# Designing a minibinder against a bacterial cytidyltransferase-like protein

This site on a bacterial cytidyltransferase-like domain-containing protein posed a problem of mixed chemistry. Valines, prolines and isoleucines lay among arginines, aspartates and exposed backbone, so a binder had to cover nonpolar surface without stranding polar groups away from water. All structures were computer models, and the effects on binding were predictions from scoring them, not measurements.

Target sequence: MDPMNNLRRLGMVARWKPVHLGHAAVLEALLDQAEEVVIGIGSSNRYDLHNPFTLDETAEMIRRVLGDDGRYSLIPVPDLGHGPRWREMVAGLMGPLDLFVTANAYVRDLLQDVYPITHPVRLVPPERRIPLDGTAVRKAMARGDGWRPLVPPPVAALIDERGLAQRFRREFGLATLALDTPPPID

Starting minibinder, 70 residues: KKLTDKEKLKLYKKYKKKLKKKLGDKDEKKFKGYADFLYDIIFAEDNEEEIMYSVATFFAWSVDDFDDFF

The two are predicted to dock like this:
Amino acid sequence: MDPMNNLRRLGMVARWKPVHLGHAAVLEALLDQAEEVVIGIGSSNRYDLHNPFTLDETAEMIRRVLGDDGRYSLIPVPDLGHGPRWREMVAGLMGPLDLFVTANAYVRDLLQDVYPITHPVRLVPPERRIPLDGTAVRKAMARGDGWRPLVPPPVAALIDERGLAQRFRREFGLATLALDTPPPID
Amino acid sequence: KKLTDKEKLKLYKKYKKKLKKKLGDKDEKKFKGYADFLYDIIFAEDNEEEIMYSVATFFAWSVDDFDDFF
């Protein structure tokens, strides 16, 4: 990324579920790099093991990290079950971008002919890079312990206020922990 | 410590092997996409500590995550 140029418009789509410290660093870096940032909330039409927070809950988590800043917008980006239609939808929703940011190789493959692509690691200053993933956060939440230090304090407050950790554990906790169970040998 | 291009290429080859091991033979396009990301990340900087931290972050954010975008 060229830190000598202030980009005009960036876009990124991710699930943000929940917004954790690694996500927060990325979100802040997006606003540091561009005049306008379009943030897509992926899988906005899903509520399941991998999408255990609603669109509204996820949007509020992002707003608590970024605050009242007129330079970003949040858009729902639903799953369509069809890569080429999803590509067309995202291009329509986001319009022209100087750079599209994604950590996902499949999304890169879909959009690389539409936008210049970069990985979010390249936008975050080295001292802010946190090698944390959403699976680690959700597993901690499933265990009922250790998740609060992995998310920004305003996000932890939201989760507490709305009982979202208890809801997550009740609805998805066992399934989340079972993801590491090896298949039967025989 | 500043790494030369040759040293960066050695790191790329090392972590490309780790990437292949984690992804297996499942999807050659996916492997290529992540390998291209890894290359860009390693060659974007010269400082060894920053490169190593970036590589660790790349794996956490891209490779070790269960999140399926579709």

The binder's second helix lay against target A105, R108 and H119, its third helix against target H119 to L132, and its tail near target R15 and T135. Each mutant was made from the template, meaning the best design up to that point, and compared with it.

## The third helix and tail

The first mutant combined S54Y and F70V. Binder S54 had hydrogen-bonded to target R129, while F70 had grazed target R15. The modelled interface deteriorated. Y54 packed against target V121 and R122, V70 reached target G81, W86, Y106 and L110, and the binder shifted, losing the salt bridge from its K29 to target D109. The new packing apparently did not repay the rearrangement.

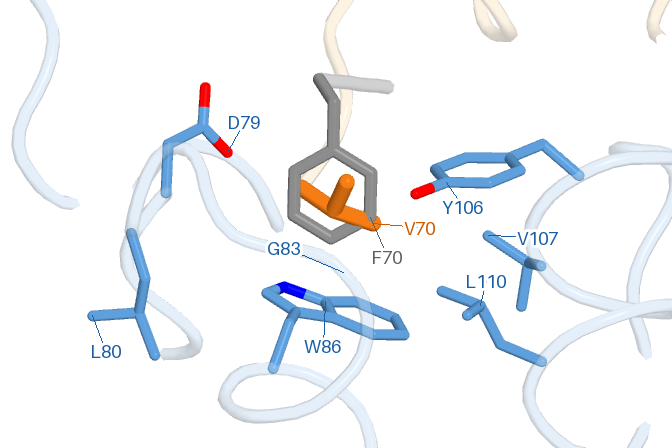
F70V is shown with target W86, Y106, V107 and L110, with the old side chain gray, the new one orange and target residues blue. Dashes in these pictures mark polar contacts in a single prediction; some don't hold up in repeat predictions, and the text doesn't count them.

T57H came with D65N, F66L and D67N. Binder T57 had rested on target V121 and P131, and D65 had hydrogen-bonded to target T135. Binder F66 had no lasting partner, and D67 had skimmed target R15 and H50. This mutant was inferior by the score. N65 kept the hydrogen bond and the backbone of N67 bonded to target R15. H57 bonded to the backbone of target R129 while binder Y53 let go of it, so the histidine may merely have displaced an existing interaction.

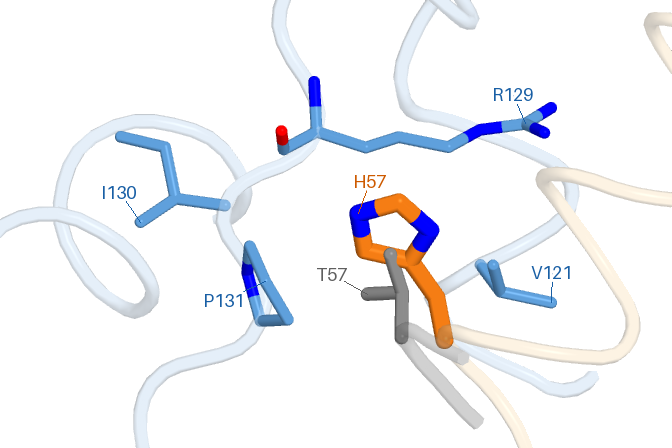
T57H is shown with target V121, R129, I130 and P131.

Y34F, E50Q, F58S and W61F were made together. Binder Y34 had hydrogen-bonded to the backbone of target A105, E50 had touched target P126, and F58 had lain against target H119. Binder W61 had nestled among target G22, V26, H119, P120, V121, V124 and I130, bonding to the backbone of target I130 and L132. The modelled interface deteriorated sharply. In a shifted pose, neither new phenylalanine kept its predecessor's hydrogen bonds, although Q50 and S58 retained their neighbors. Lost donors and reduced bulk were both plausible causes.

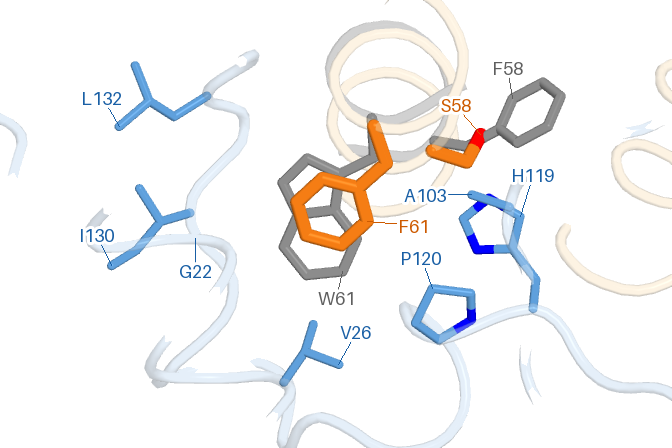
W61F and F58S are shown with target V26, H119, P120, I130 and L132.

W61F was then paired with T57S, altering the pocket tryptophan and the threonine beside target V121 and P131. A weaker binder was expected. F61 packed only against target V26 and V121, and S57 only against target V121. Phenylalanine is smaller than tryptophan and lacks its ring NH, which probably mattered, though the serine's share could not be separated.

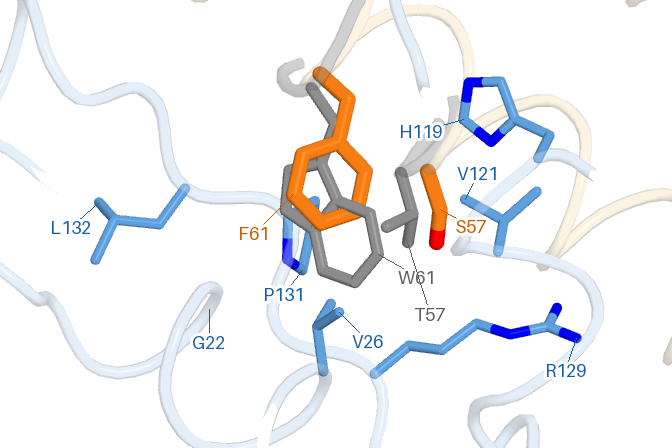
W61F and T57S are shown with target V26, V121, P131 and L132.

## Both helices around target V121

In the G33R and I41F mutant, larger residues replaced a glycine that had brushed target A105 and R108 and an isoleucine set against target H119 and V121. It was far inferior by the score. The binder could not be placed reliably, so crowding along the second helix remained only a guess.

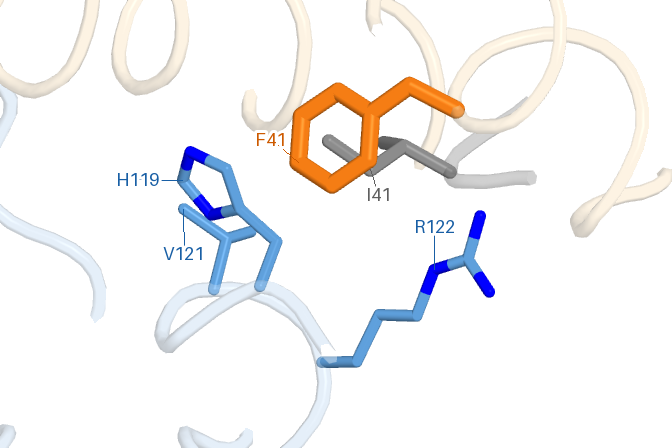
I41F is shown with target H119, V121 and R122.

T57M and A60I changed residues that had shared target P131, with the threonine also touching target V121 and the alanine target L132. The modelled interface improved, and this mutant became the template. M57 stretched along target R129, I130 and P131, while I60 stayed on that proline. Larger nonpolar side chains likely covered this loop well enough to offset lost polar contacts, including the salt bridges from binder K29 and E45. Neither mutation was tested alone.

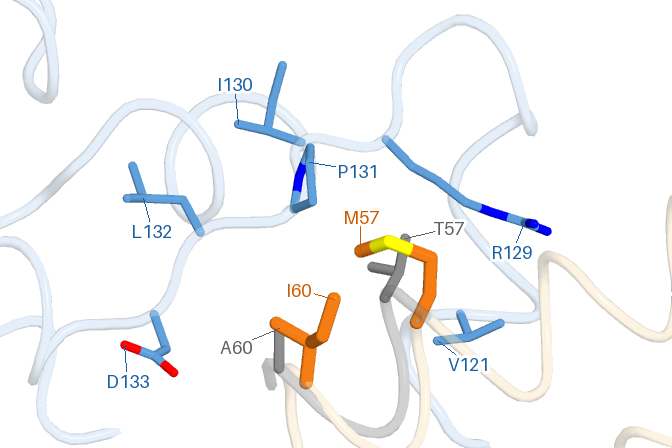
T57M and A60I are shown with target V121 and the target loop from R129 to D133.

## The surface between target R108 and H119

D40R reversed a charge that had paired with target R108, and the accompanying F58S removed a ring from target H119. The mutant was expected to be a much weaker binder. No dependable pose emerged, but repulsion between arginines and lost aromatic packing were reasonable suspects.

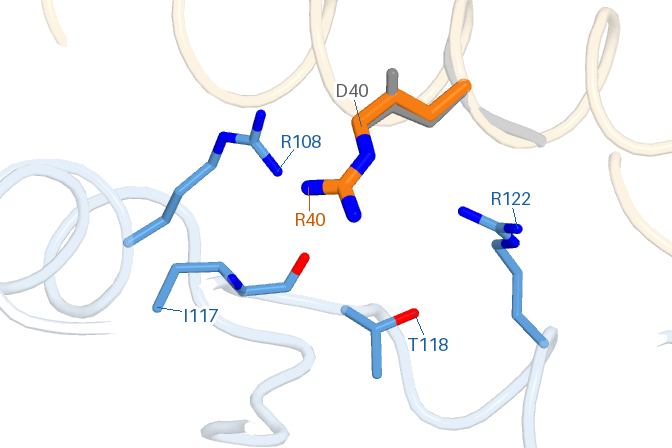
D40R, overlaid on the template's pose, is shown with target R108, I117, T118 and R122.

Next came K30L and F37A. Binder K30 had hardly reached target A105, whereas F37 had sat among target T102, A103, R108, I117 and H119. The modelled interface deteriorated greatly. L30 gained packing against target A105 and Y106, but A37 made only glancing contact with target R108. A methyl group probably left the ring's space unfilled.

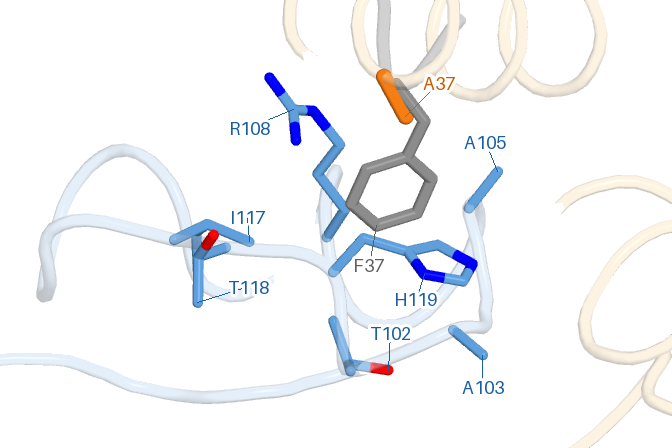
F37A is shown with target T102, A103, R108, I117 and H119.

F37K replaced the same ring, alongside A44Y, Y53D and D67W. Binder A44 had touched target R122, Y53 had covered target P126 and R129, and D67 had skirted target R15 and N104. By the score, the result was far inferior. It yielded no trustworthy pose. Burying a lysine near target R108 could have been costly, but the other mutations might also have contributed.

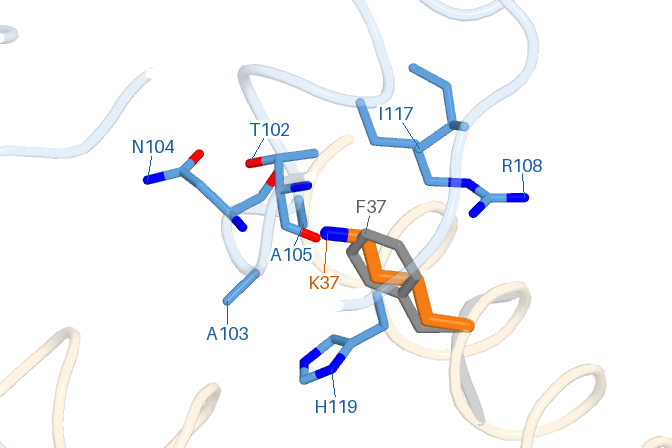
F37K, overlaid on the template's pose, is shown with target T102, R108, I117 and H119.

## The second helix and tail

F37E and F70D put acids in place of the ring between target R108 and H119 and a terminal ring loosely adjoining target D79, W86, Y106 and V107. Much weaker binding was predicted. The pose moved, with E37 forming a salt bridge to target R108 and D70 to target R15, while binder W61 lost contact with target H119 and R129. Charge pairing seemed a poor substitute for aromatic packing.

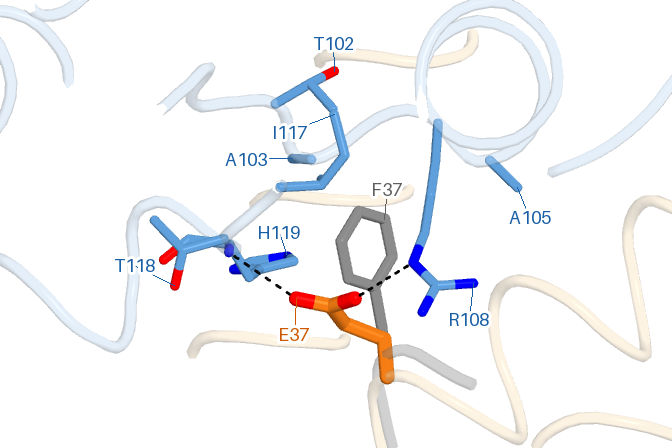
F37E is shown with target T102, R108, I117 and H119.

D68E and F69L altered only the tail, where D68 had lightly touched target N104 and F69 had leaned on target R15. The modelled interface deteriorated markedly. E68 hovered near target R46 and D79, L69 moved to target V107, and binder A44 lost contact with target R122. Losing the ring may have mattered, but these modest changes did not explain so large an effect.

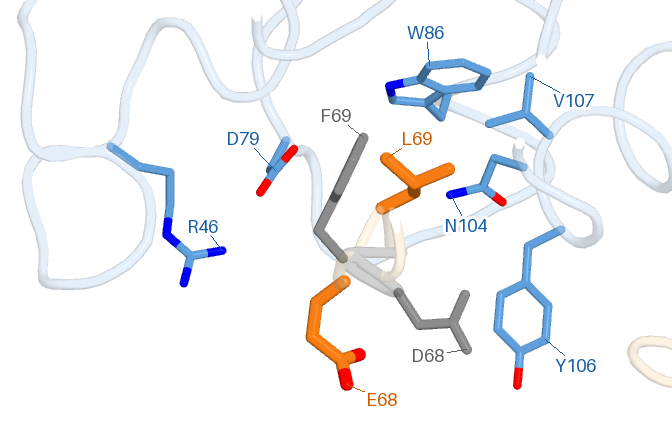
F69L and D68E are shown with target R46, D79, N104 and V107, with the template overlaid on the mutant's pose.

Combining F37E with F69K placed charges where rings had met the target's R108 and H119 surface and its R15, respectively. This mutant scored as far inferior. Its placement was too uncertain to read contacts from, although the result was consistent with a preference for nonpolar rings at one or both positions.

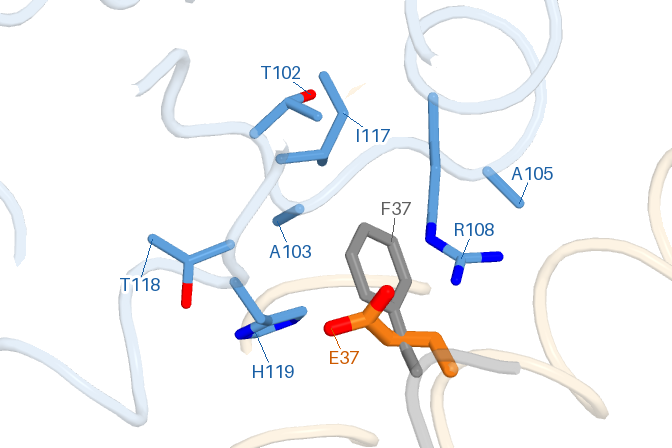
F37E is shown with target A103, A105, R108 and H119.

Another mutant carried F37I, A44L, D65L and F70I. Binder F37 had filled its site beside target H119, and A44 had met target R122. Binder D65 had been only loosely associated with target D133 to T135, as had F70 with the patch around target W86. A far weaker binder was expected. No pose could be settled on, but since every replacement was nonpolar, hydrophobicity without the matching shape appeared insufficient.

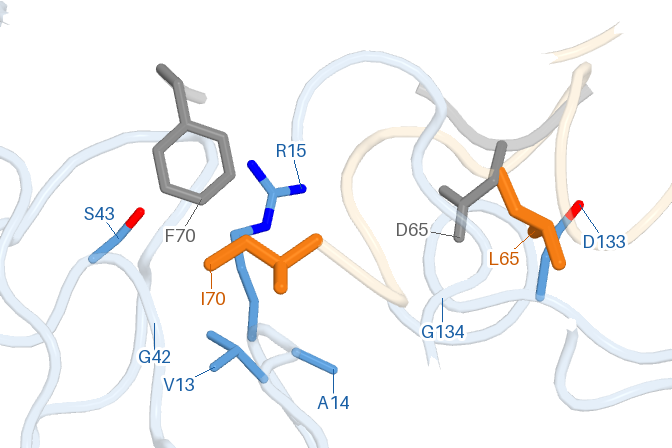
F70I and D65L, overlaid on the template's pose, are shown with target A14, R15, D133 and G134.

## The helices beside target R108, R122 and R129

D36K, F43L, N47T and Y53N were introduced together. Binder D36 had just reached target R108, F43 and N47 had made no persistent contact, and Y53 had lain on target P126 and R129. The mutant was superior by the score and became the template. N53 hydrogen-bonded to target R129, and K36 packed along target R108 despite their like charges. In the tail, D65 bonded to the backbone of target G134, though close to the negative target D133, and F69 moved from target R15 to H23. A neutral amide may have suited target R129, but no single mutation could be credited.

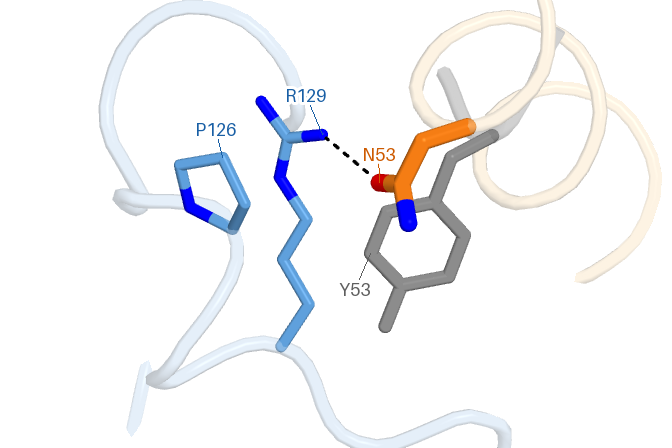
Y53N is shown with target P126 and R129.

I41V shortened a side chain that had touched target H119 and R122, while S54D replaced the serine bonded to target R129. The modelled interface deteriorated. D54 made a salt bridge to that arginine, but V41 no longer reached target R122, and binder F37 lost target I117. Looser packing, or the cost of holding a carboxylate against target V121, may have outweighed the new ion pair.

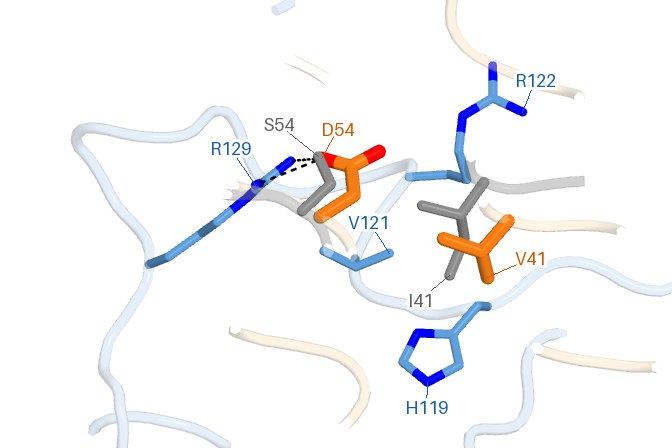
I41V and S54D are shown with target H119, V121, R122 and R129.

F37W and I41M, both at positions touching target H119, were joined by D67E and F69M. The backbone of binder D67 had bonded to target R15, and F69 had rested on target H23. Weaker binding was predicted. W37 spread across target T102 to A105, R108 and H119, and E67 kept the backbone bond. However, M41 had no stable partner and M69 made only faint contacts. The larger ring seemed to find room, so the cost may have lain with the flexible methionines.

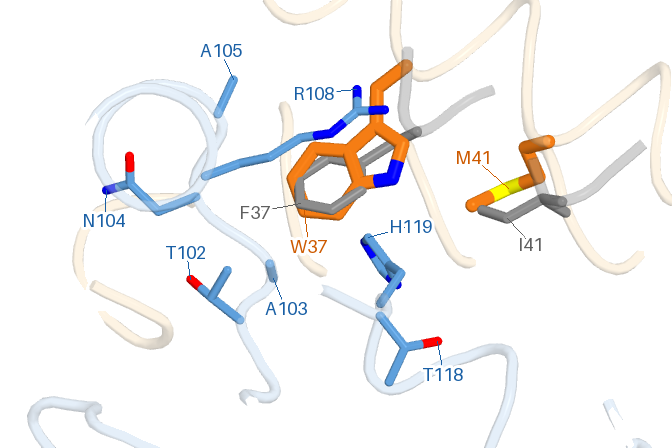
F37W and I41M are shown with target T102 to A105, R108 and H119.

I41S and F58N put small polar groups in place of residues that had both packed against target H119, with the isoleucine also reaching target R122. The modelled interface deteriorated severely. N58 stayed on the histidine, but S41 scarcely met target R122. The binder shifted, losing its D40 salt bridge to target R108 and its S54 hydrogen bond to target R129. The original nonpolar pair had probably helped hold both helices in position.

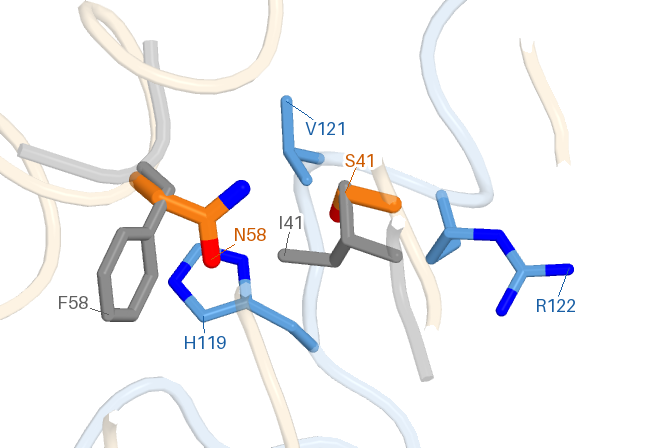
I41S and F58N are shown with target H119, V121 and R122.

## The whole interface

The best design carried T57M and A60I together with D36K, F43L, N47T and Y53N. It was far superior to the starting design by the score, and its interface was modelled with confidence.

Final sequence: KKLTDKEKLKLYKKYKKKLKKKLGDKDEKKFKGYAKFLYDIILAEDTEEEIMNSVAMFFIWSVDDFDDFF

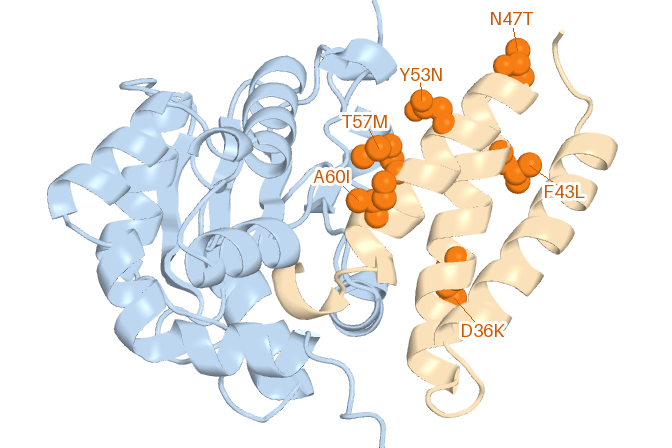
The final complex is shown with the target pale blue, the binder pale orange and side chains that differ from the start as orange spheres.

The predictions favored a nonpolar core around target H119, built from binder F37, I41, F58 and W61. Phenylalanine suited positions 37 and 58, isoleucine suited position 41, and tryptophan at 61 supplied both bulk and hydrogen bonding to the target's backbone. Because mutations always came in groups, these preferences were inferred from recurring patterns.

Around that core, the models favored the nonpolar pair M57 and I60 over target P131, neutral hydrogen-bonding residues at binder 53 and 54 beside target R129, and an acid at binder 40 facing target R108. The best design also kept its S62 bonded to target A103 and H119, and an aromatic F69 in its tail. The predictions disfavored designs that shrank the core, put charged or small polar groups into it, added bulk at binder 33 and 41 together, or gained salt bridges at the expense of core packing.